The target is arsenate reductase from Pricia antarctica: MSELATSTREIILFYNPNRDSAKQTLGYAKGEGFPVRDVDILKNGFTGIQLEELADLLQVKIEGLVNKNHPDYEEHYKNVDFDDNDWIKILRKNPELIREPIAIRGKKAMFVETPSDLSRL

The starting design is an 89-residue minibinder: SEPSRRRLTDEEREEIRRAIRRFFERLVEAGRAEDERRARAEFLEFARRYLAEHESADAGSEAGRHRRSLIFNRLEALFYLRLQDYRSQ

Co-folded model of the target and the binder:
Amino acid sequence: MSELATSTREIILFYNPNRDSAKQTLGYAKGEGFPVRDVDILKNGFTGIQLEELADLLQVKIEGLVNKNHPDYEEHYKNVDFDDNDWIKILRKNPELIREPIAIRGKKAMFVETPSDLSRL
Amino acid sequence: SEPSRRRLTDEEREEIRRAIRRFFERLVEAGRAEDERRARAEFLEFARRYLAEHESADAGSEAGRHRRSLIFNRLEALFYLRLQDYRSQ
Repeated sequence: MSELATSTREIILFYNPNRDSAKQTLGYAKGEGFPVRDVDILKNGFTGIQLEELADLLQVKIEGLVNKNHPDYEEHYKNVDFDDNDWIKILRKNPELIREPIAIRGKKAMFVETPSDLSRL
Repeated sequence: SEPSRRRLTDEEREEIRRAIRRFFERLVEAGRAEDERRARAEFLEFARRYLAEHESADAGSEAGRHRRSLIFNRLEALFYLRLQDYRSQ
């Protein structure tokens, strides 16, 4: 059983509530009638196992879960040569650095670049 | 290819992690983690000594300067994470 509690009957949307992109994605999902369960990543932190599952589903390394456009990335984390365990610790302590939104349905996962990407799940 | 893009070894990464932990523990025991400006000044002096003690034979080369940057950046990032964690308690 997945630590991410995924389902084939609904889209799980991991989002940062401080970002307008999350509101746009949720609005699109509701307007289209997609069955969505939204998860606030600032309130519902990921475990290390969940971050590994997420990276596997998205087919990226743990570092690929980092929003490299976040100003704190440039300030504190760029060019540091962190390993995967370091990145897990960083993302658990600083969930705002997680690249979002992330949408999962069953075993399909994607970074949501535009709200209409949800139609591909 | 980029010959100056060598990564730190696992042993180097672990040594850096241990050194920052010991430094930060001493900082807290001395009561000097409370003032962020003072804590950072002491970190910079610690980092200068660490870099001097771990200088490679090719320190003047581009590869040596890159290695110094990787070490310093890792020391600083780990220091910042510990300070952030300490102050949030």

All structures and binding effects here are model predictions, and experiments might show otherwise.

## Candidate 1: Y80F

Y80, in the binder's third helix, rests against target H76, and Y80F removes its hydroxyl. In the predictions, the substitution appears to compromise binding. The complex has no dependable geometry, so contacts cannot explain why so small a change matters. The starting design remains the incumbent.

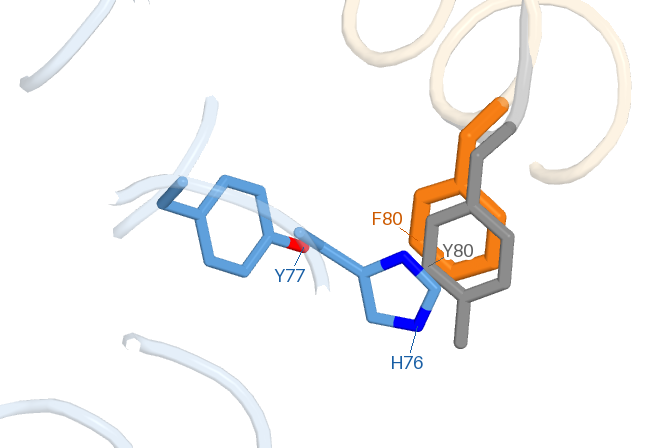
Y80F beside target H76 and Y77, with the old side chain gray, the new one orange and target residues blue. In every panel, a dashed line is a polar contact in that particular model; the text counts only contacts that most of the models share.

## Candidate 2: R7S and L70M

Binder loop residue R7 lies against target D81 and forms a salt bridge with it, while L70, in the third helix, grazes target N79 and D81. With R7S and L70M, the binder is predicted to bind much less tightly. Its placement becomes uncertain. Serine cannot keep the salt bridge, a plausible cause, although the methionine may share responsibility.

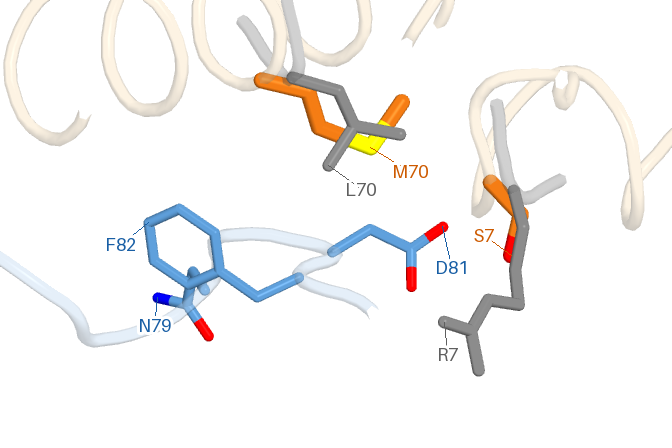
R7S and L70M with target N79, D81 and F82.

## Candidate 3: L70F and Y80F

L70F puts an aromatic ring where leucine skims target N79 and D81, and Y80F again alters the ring beside target H76. Against the incumbent, the pair is predicted to make a poorer binder. No reliable arrangement emerges. Y80F alone fares similarly, so the result says little about F70, except that it offers no rescue.

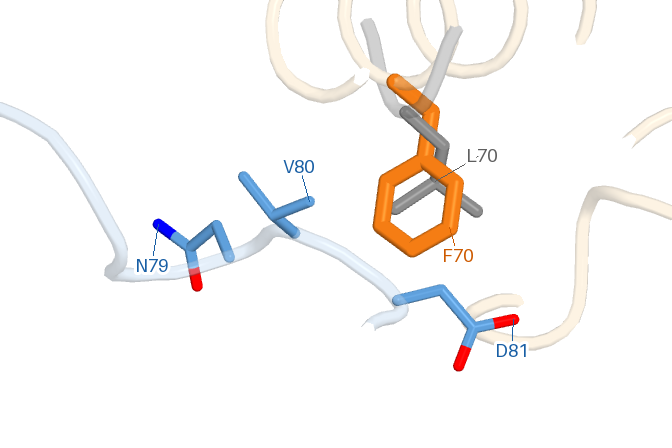
L70F near target N79, V80 and D81.

## Candidate 4: H54R

H54, in the binder's second helix, has no lasting contact with the target. With H54R, the design likely ranks below the incumbent as a binder. The docking is uncertain, and interface contacts do not account for the loss.

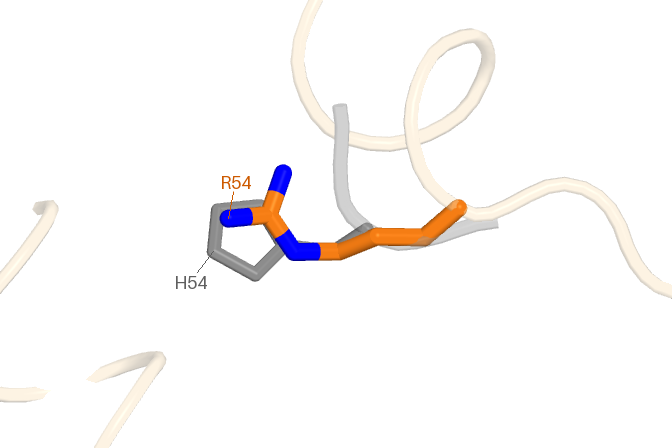
H54R, with no target residue close enough to draw.

## Candidate 5: R17K and L81F

R17, in the binder's first helix, forms salt bridges with target D83 and D86, close to the like-charged K89. Binder L81, in the third helix, leans on target I90. In the modelling, R17K with L81F appears to compromise binding severely. The binder finds no clear seat. Lysine may be unable to span two carboxylates as arginine does, or phenylalanine may crowd I90, but the effects cannot be separated.

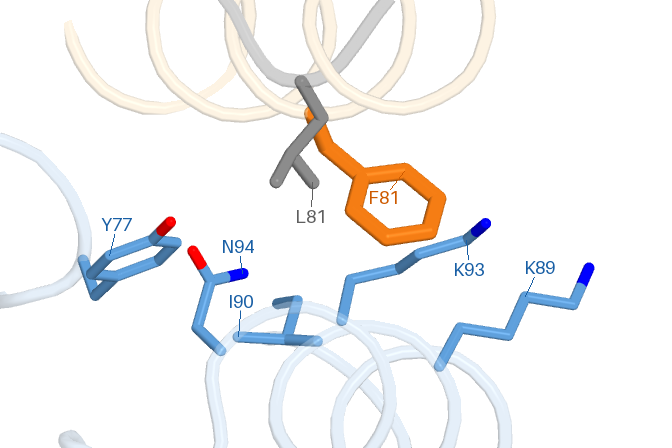
L81F among target Y77, K89, I90, K93 and N94.

## Candidate 6: R74S and Y80Q

R74, in the binder's third helix, touches target V80, hydrogen-bonds to the D81 backbone and forms a salt bridge with D86. Binder Y80 meets target H76. With R74S and Y80Q, the binder is expected to hold the target far less tightly. No trustworthy complex results. Both substitutions give up a large contact surface, and either could be responsible.

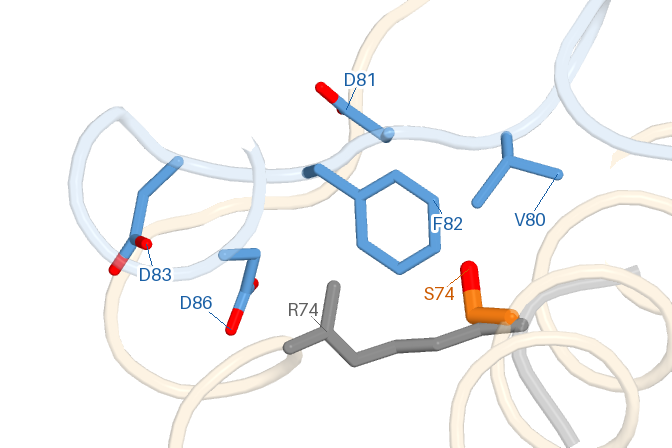
R74S facing target V80, D81, F82, D83 and D86.

## Candidate 7: R74E

R74E reverses the charge of the binder residue that meets target V80, D81 and D86. Against the incumbent, it is predicted to leave a much poorer binder. The new contacts cannot be resolved, but repulsion is a likely reason, since the carboxylate would face target D81, D83 and D86.

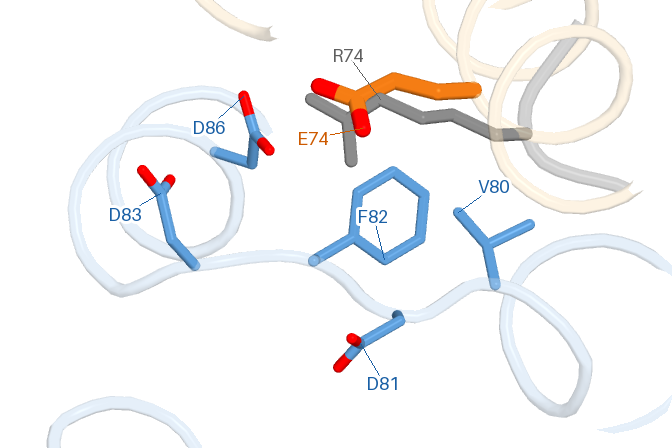
R74E beside target V80, D81, F82, D83 and D86.

## Candidate 8: R7Y

R7Y replaces the binder loop's arginine, which lies along target D81 and pairs with its charge. The candidate likely ranks far below the incumbent as a binder. Its position on the target is unsettled. Large tyrosine fares as poorly as small serine does in its paired candidate, suggesting that position 7 needs arginine's charge or hydrogen bonding more than bulk.

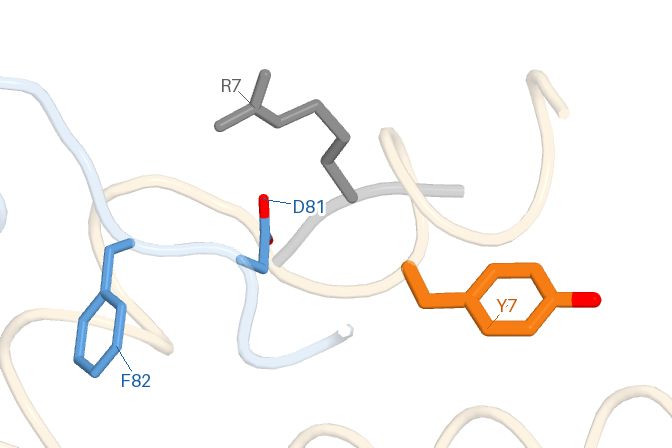
R7Y next to target D81 and F82.

## Candidate 9: R74Y and Y80F

R74Y exchanges the arginine that engages target V80, D81 and D86 for an aromatic residue, and Y80F removes the hydroxyl from the ring against target H76. In the predictions, the pair appears to boost binding greatly, and this candidate becomes the incumbent.

Y74 lies against target F82 and D86 and hydrogen-bonds to D86, while F80 keeps the H76 contact. Elsewhere, binder R17 is no longer near the like-charged target K89, although binder D10 now approaches target D83 and binder Q84 loses its hydrogen bond to target N94.

Tyrosine probably suits this mixed patch because its ring covers nonpolar surface while its hydroxyl satisfies a carboxylate. Serine lacks that reach, and glutamate brings an opposing force between like charges. Since Y80F alone is unfavorable, Y74 is the likelier source of the gain, but it is never tried alone and the two may cooperate.

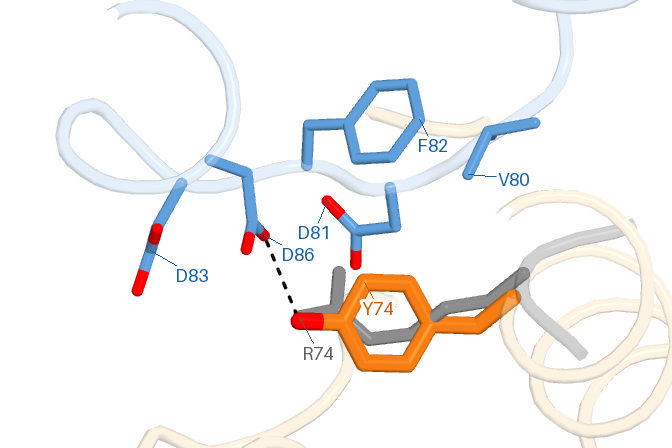
R74Y with target V80, D81, F82, D83 and D86.

## Candidate 10: N73L

N73, in the binder's third helix, hydrogen-bonds to the backbone of target N79. With N73L, the binder is predicted to bind about as tightly, and the incumbent stands. Leucine nestles against N79 instead. Binder Q84 regains its bond to target N94, while binder R13 loses packing against target D81. These small gains and losses may cancel.

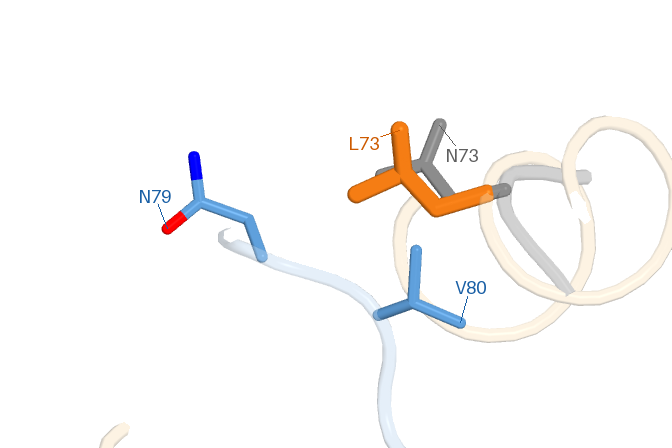
N73L beside target N79 and V80.

## Candidate 11: R32L and I71T

Neither R32, in a binder loop, nor I71, in the third helix, steadily touches the target. Against the incumbent, R32L with I71T is predicted to leave binding essentially unchanged, and neither is retained. The new residues also stay clear of the target, which probably explains why their altered polarity matters little.

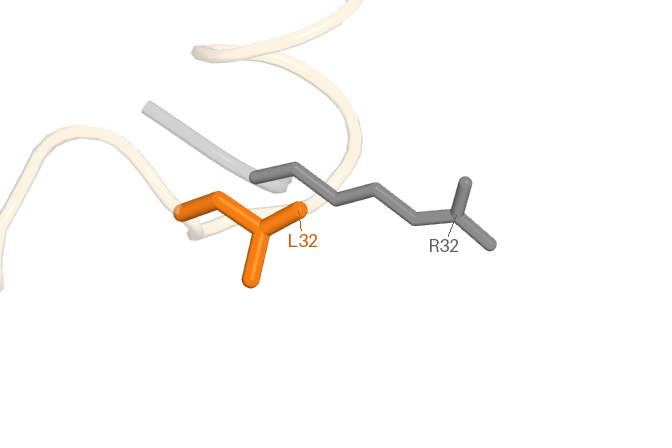
R32L, with no target residue near enough to show.

## Candidate 12: R5G

R5, in the binder's opening loop, makes no consistent target contact. With R5G, the design likely ranks alongside the incumbent as a binder, and does not replace it. Glycine makes no contact either. Unlike nearby R7, this arginine has no partner on the target and seems dispensable.

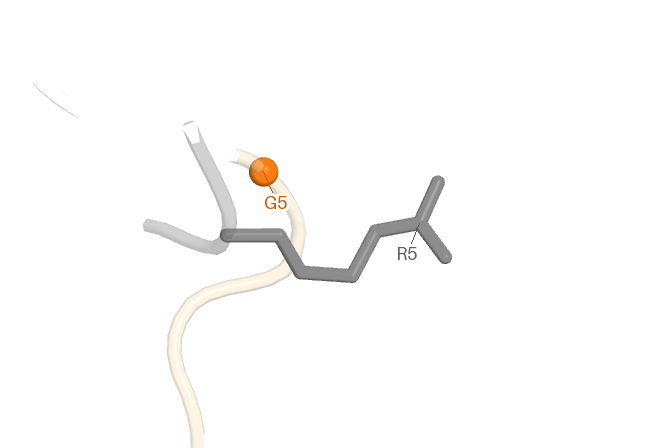
R5G, with no target residue within drawing range.

## Candidate 13: D85Q

D85, in the binder's third helix, forms a salt bridge with target K93. In the modelling, D85Q appears to be neutral for binding, so the aspartate stays. Glutamine hydrogen-bonds to K93 and lies along it, while binder Y74 and F80 pick up contacts with target D81 and Y77, respectively. A neutral polar partner with extra packing apparently makes up for the lost charge pair.

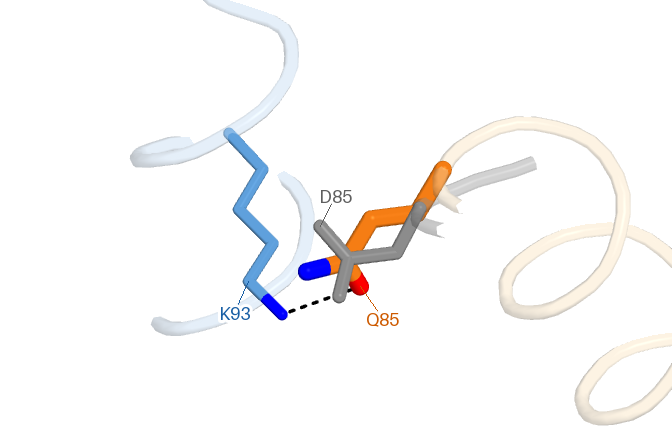
D85Q facing target K93.

## Candidate 14: Q84K

In the incumbent, Q84 of the binder's third helix only brushes target N94. With Q84K, the binder is predicted to grip the target more tightly, and the substitution is carried forward.

K84 forms salt bridges with target D72 and E96 and a hydrogen bond with N94. Binder Y74 adds contact with target D81, and F80 with target D72 and Y77. The long, positive side chain probably helps by reaching two acids that glutamine leaves unengaged, securing this end of the helix.

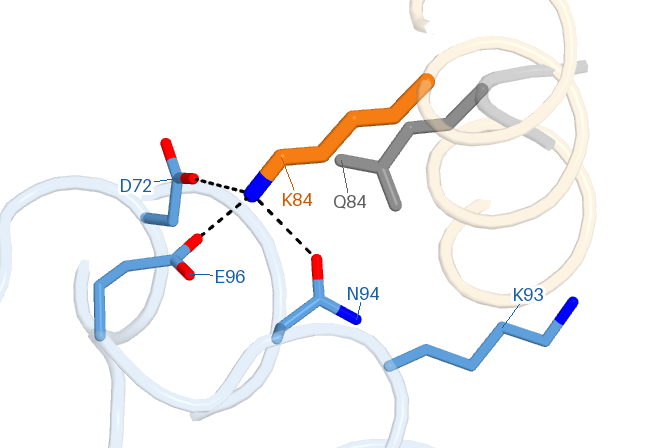
Q84K among target D72, K93, N94 and E96.

## Candidate 15: A77V

A77, in the binder's third helix, sits against target V80 and F82. Against the incumbent, A77V is predicted to make a far poorer binder.

Valine keeps both contacts and also reaches target H76 and Y77. However, binder L8 loses its packing against target D81, N73 its hydrogen bond to the target N79 backbone, and F80 its contact with target Y77. The branched side chain seems to act as a wedge, touching more of the target itself while displacing its neighbors.

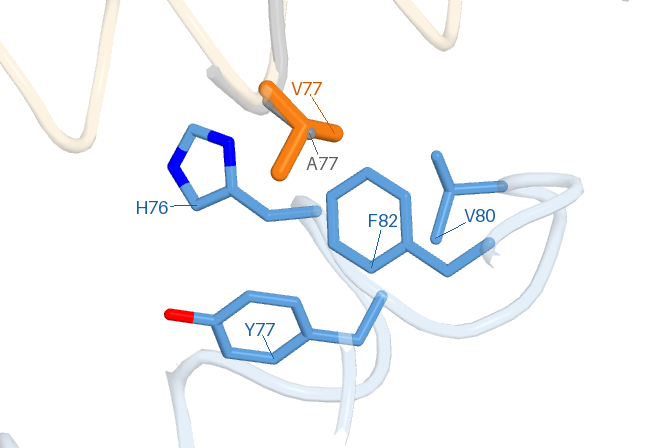
A77V against target H76, Y77, V80 and F82.

## Candidate 16: R13L and F80Y

R13, in the binder's first helix, holds target D81 by a salt bridge and a backbone hydrogen bond, and also touches D83. Binder F80 contacts target D72, H76 and Y77. With R13L and F80Y, the design likely ranks well below the incumbent as a binder. It has no convincing placement. Leucine can make neither polar bond, a likely cost, but the restored hydroxyl at position 80 may also contribute.

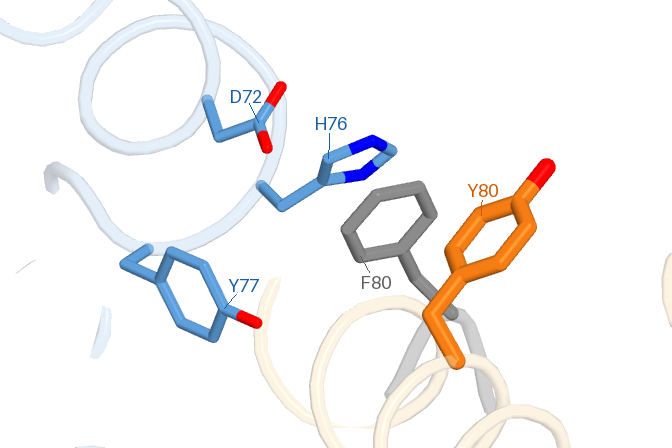
F80Y near target D72, H76 and Y77.

## Candidate 17: L78D and D85T

In the binder's third helix, L78 lies at the fringe of target F82 and D85 pairs with target K93. In the predictions, L78D with D85T appears to weaken binding sharply. Neither new residue keeps a steady target contact. Threonine may be too short to engage K93 as glutamine can, and aspartate may destabilize the helix or repel the acidic target loop. Their shares of the loss are unknown.

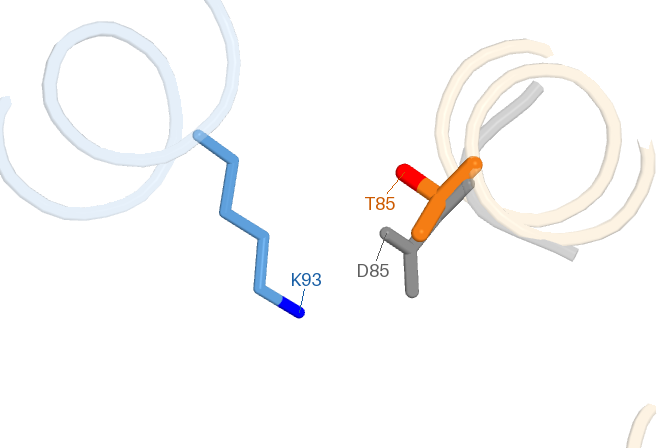
D85T beside target K93.

## Candidate 18: R7Q and F80R

Binder R7 now touches target D81, forms a salt bridge with it and hydrogen-bonds to the F82 backbone. Binder F80 lies against target D72, H76 and Y77. With R7Q and F80R, the binder is expected to bind less tightly, and the incumbent stays.

Q7 keeps only the packing against D81. R80 touches and hydrogen-bonds to H76 but gives up D72 and Y77. Binder K84 also loses its salt bridge to target D72, and N73 its bond to target N79. Both substitutions shed interactions, so either may contribute.

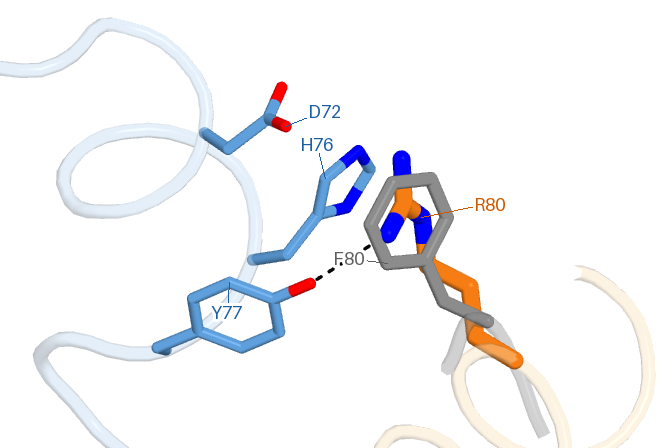
F80R with target D72, H76 and Y77.

## What the predictions favor

The best design is candidate 14, which carries R74Y, Y80F and Q84K. It has a confidently modelled interface and is predicted to bind far better than the starting design.

Its sequence is: SEPSRRRLTDEEREEIRRAIRRFFERLVEAGRAEDERRARAEFLEFARRYLAEHESADAGSEAGRHRRSLIFNYLEALFFLRLKDYRSQ

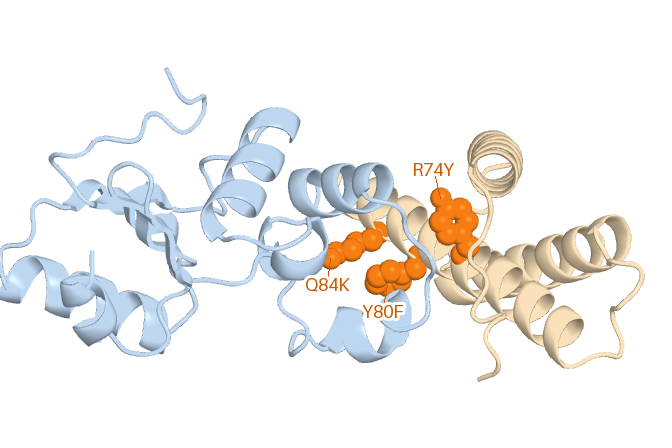
The final complex, with the target pale blue, the binder pale orange and the side chains that differ from the start as orange spheres.

The predictions favor a binder that meets target D81, D83 and D86 with arginines at positions 7, 13 and 17, supported by a hydrogen bond from the L8 backbone to D81. The evidence is clearest for R7, since the other two are changed only in pairs.

Along the binder's third helix, they favor tyrosine at 74 to cover target F82 and bond to D86, and a small alanine at 77 against target V80 and F82. Phenylalanine at 80 suits target H76 and Y77, though it is favored only in the company of Y74, and leucine at 81 meets target Y77 and I90. Position 84 benefits from a lysine that reaches target D72 and E96. Position 85 accepts aspartate or glutamine opposite target K93, and 73 accepts asparagine or leuc­ine beside target N79.

The changes to avoid are a negative charge at 74, removal of the arginines facing the acidic loop, added bulk at 77, and the combination of aspartate at 78 with threonine at 85.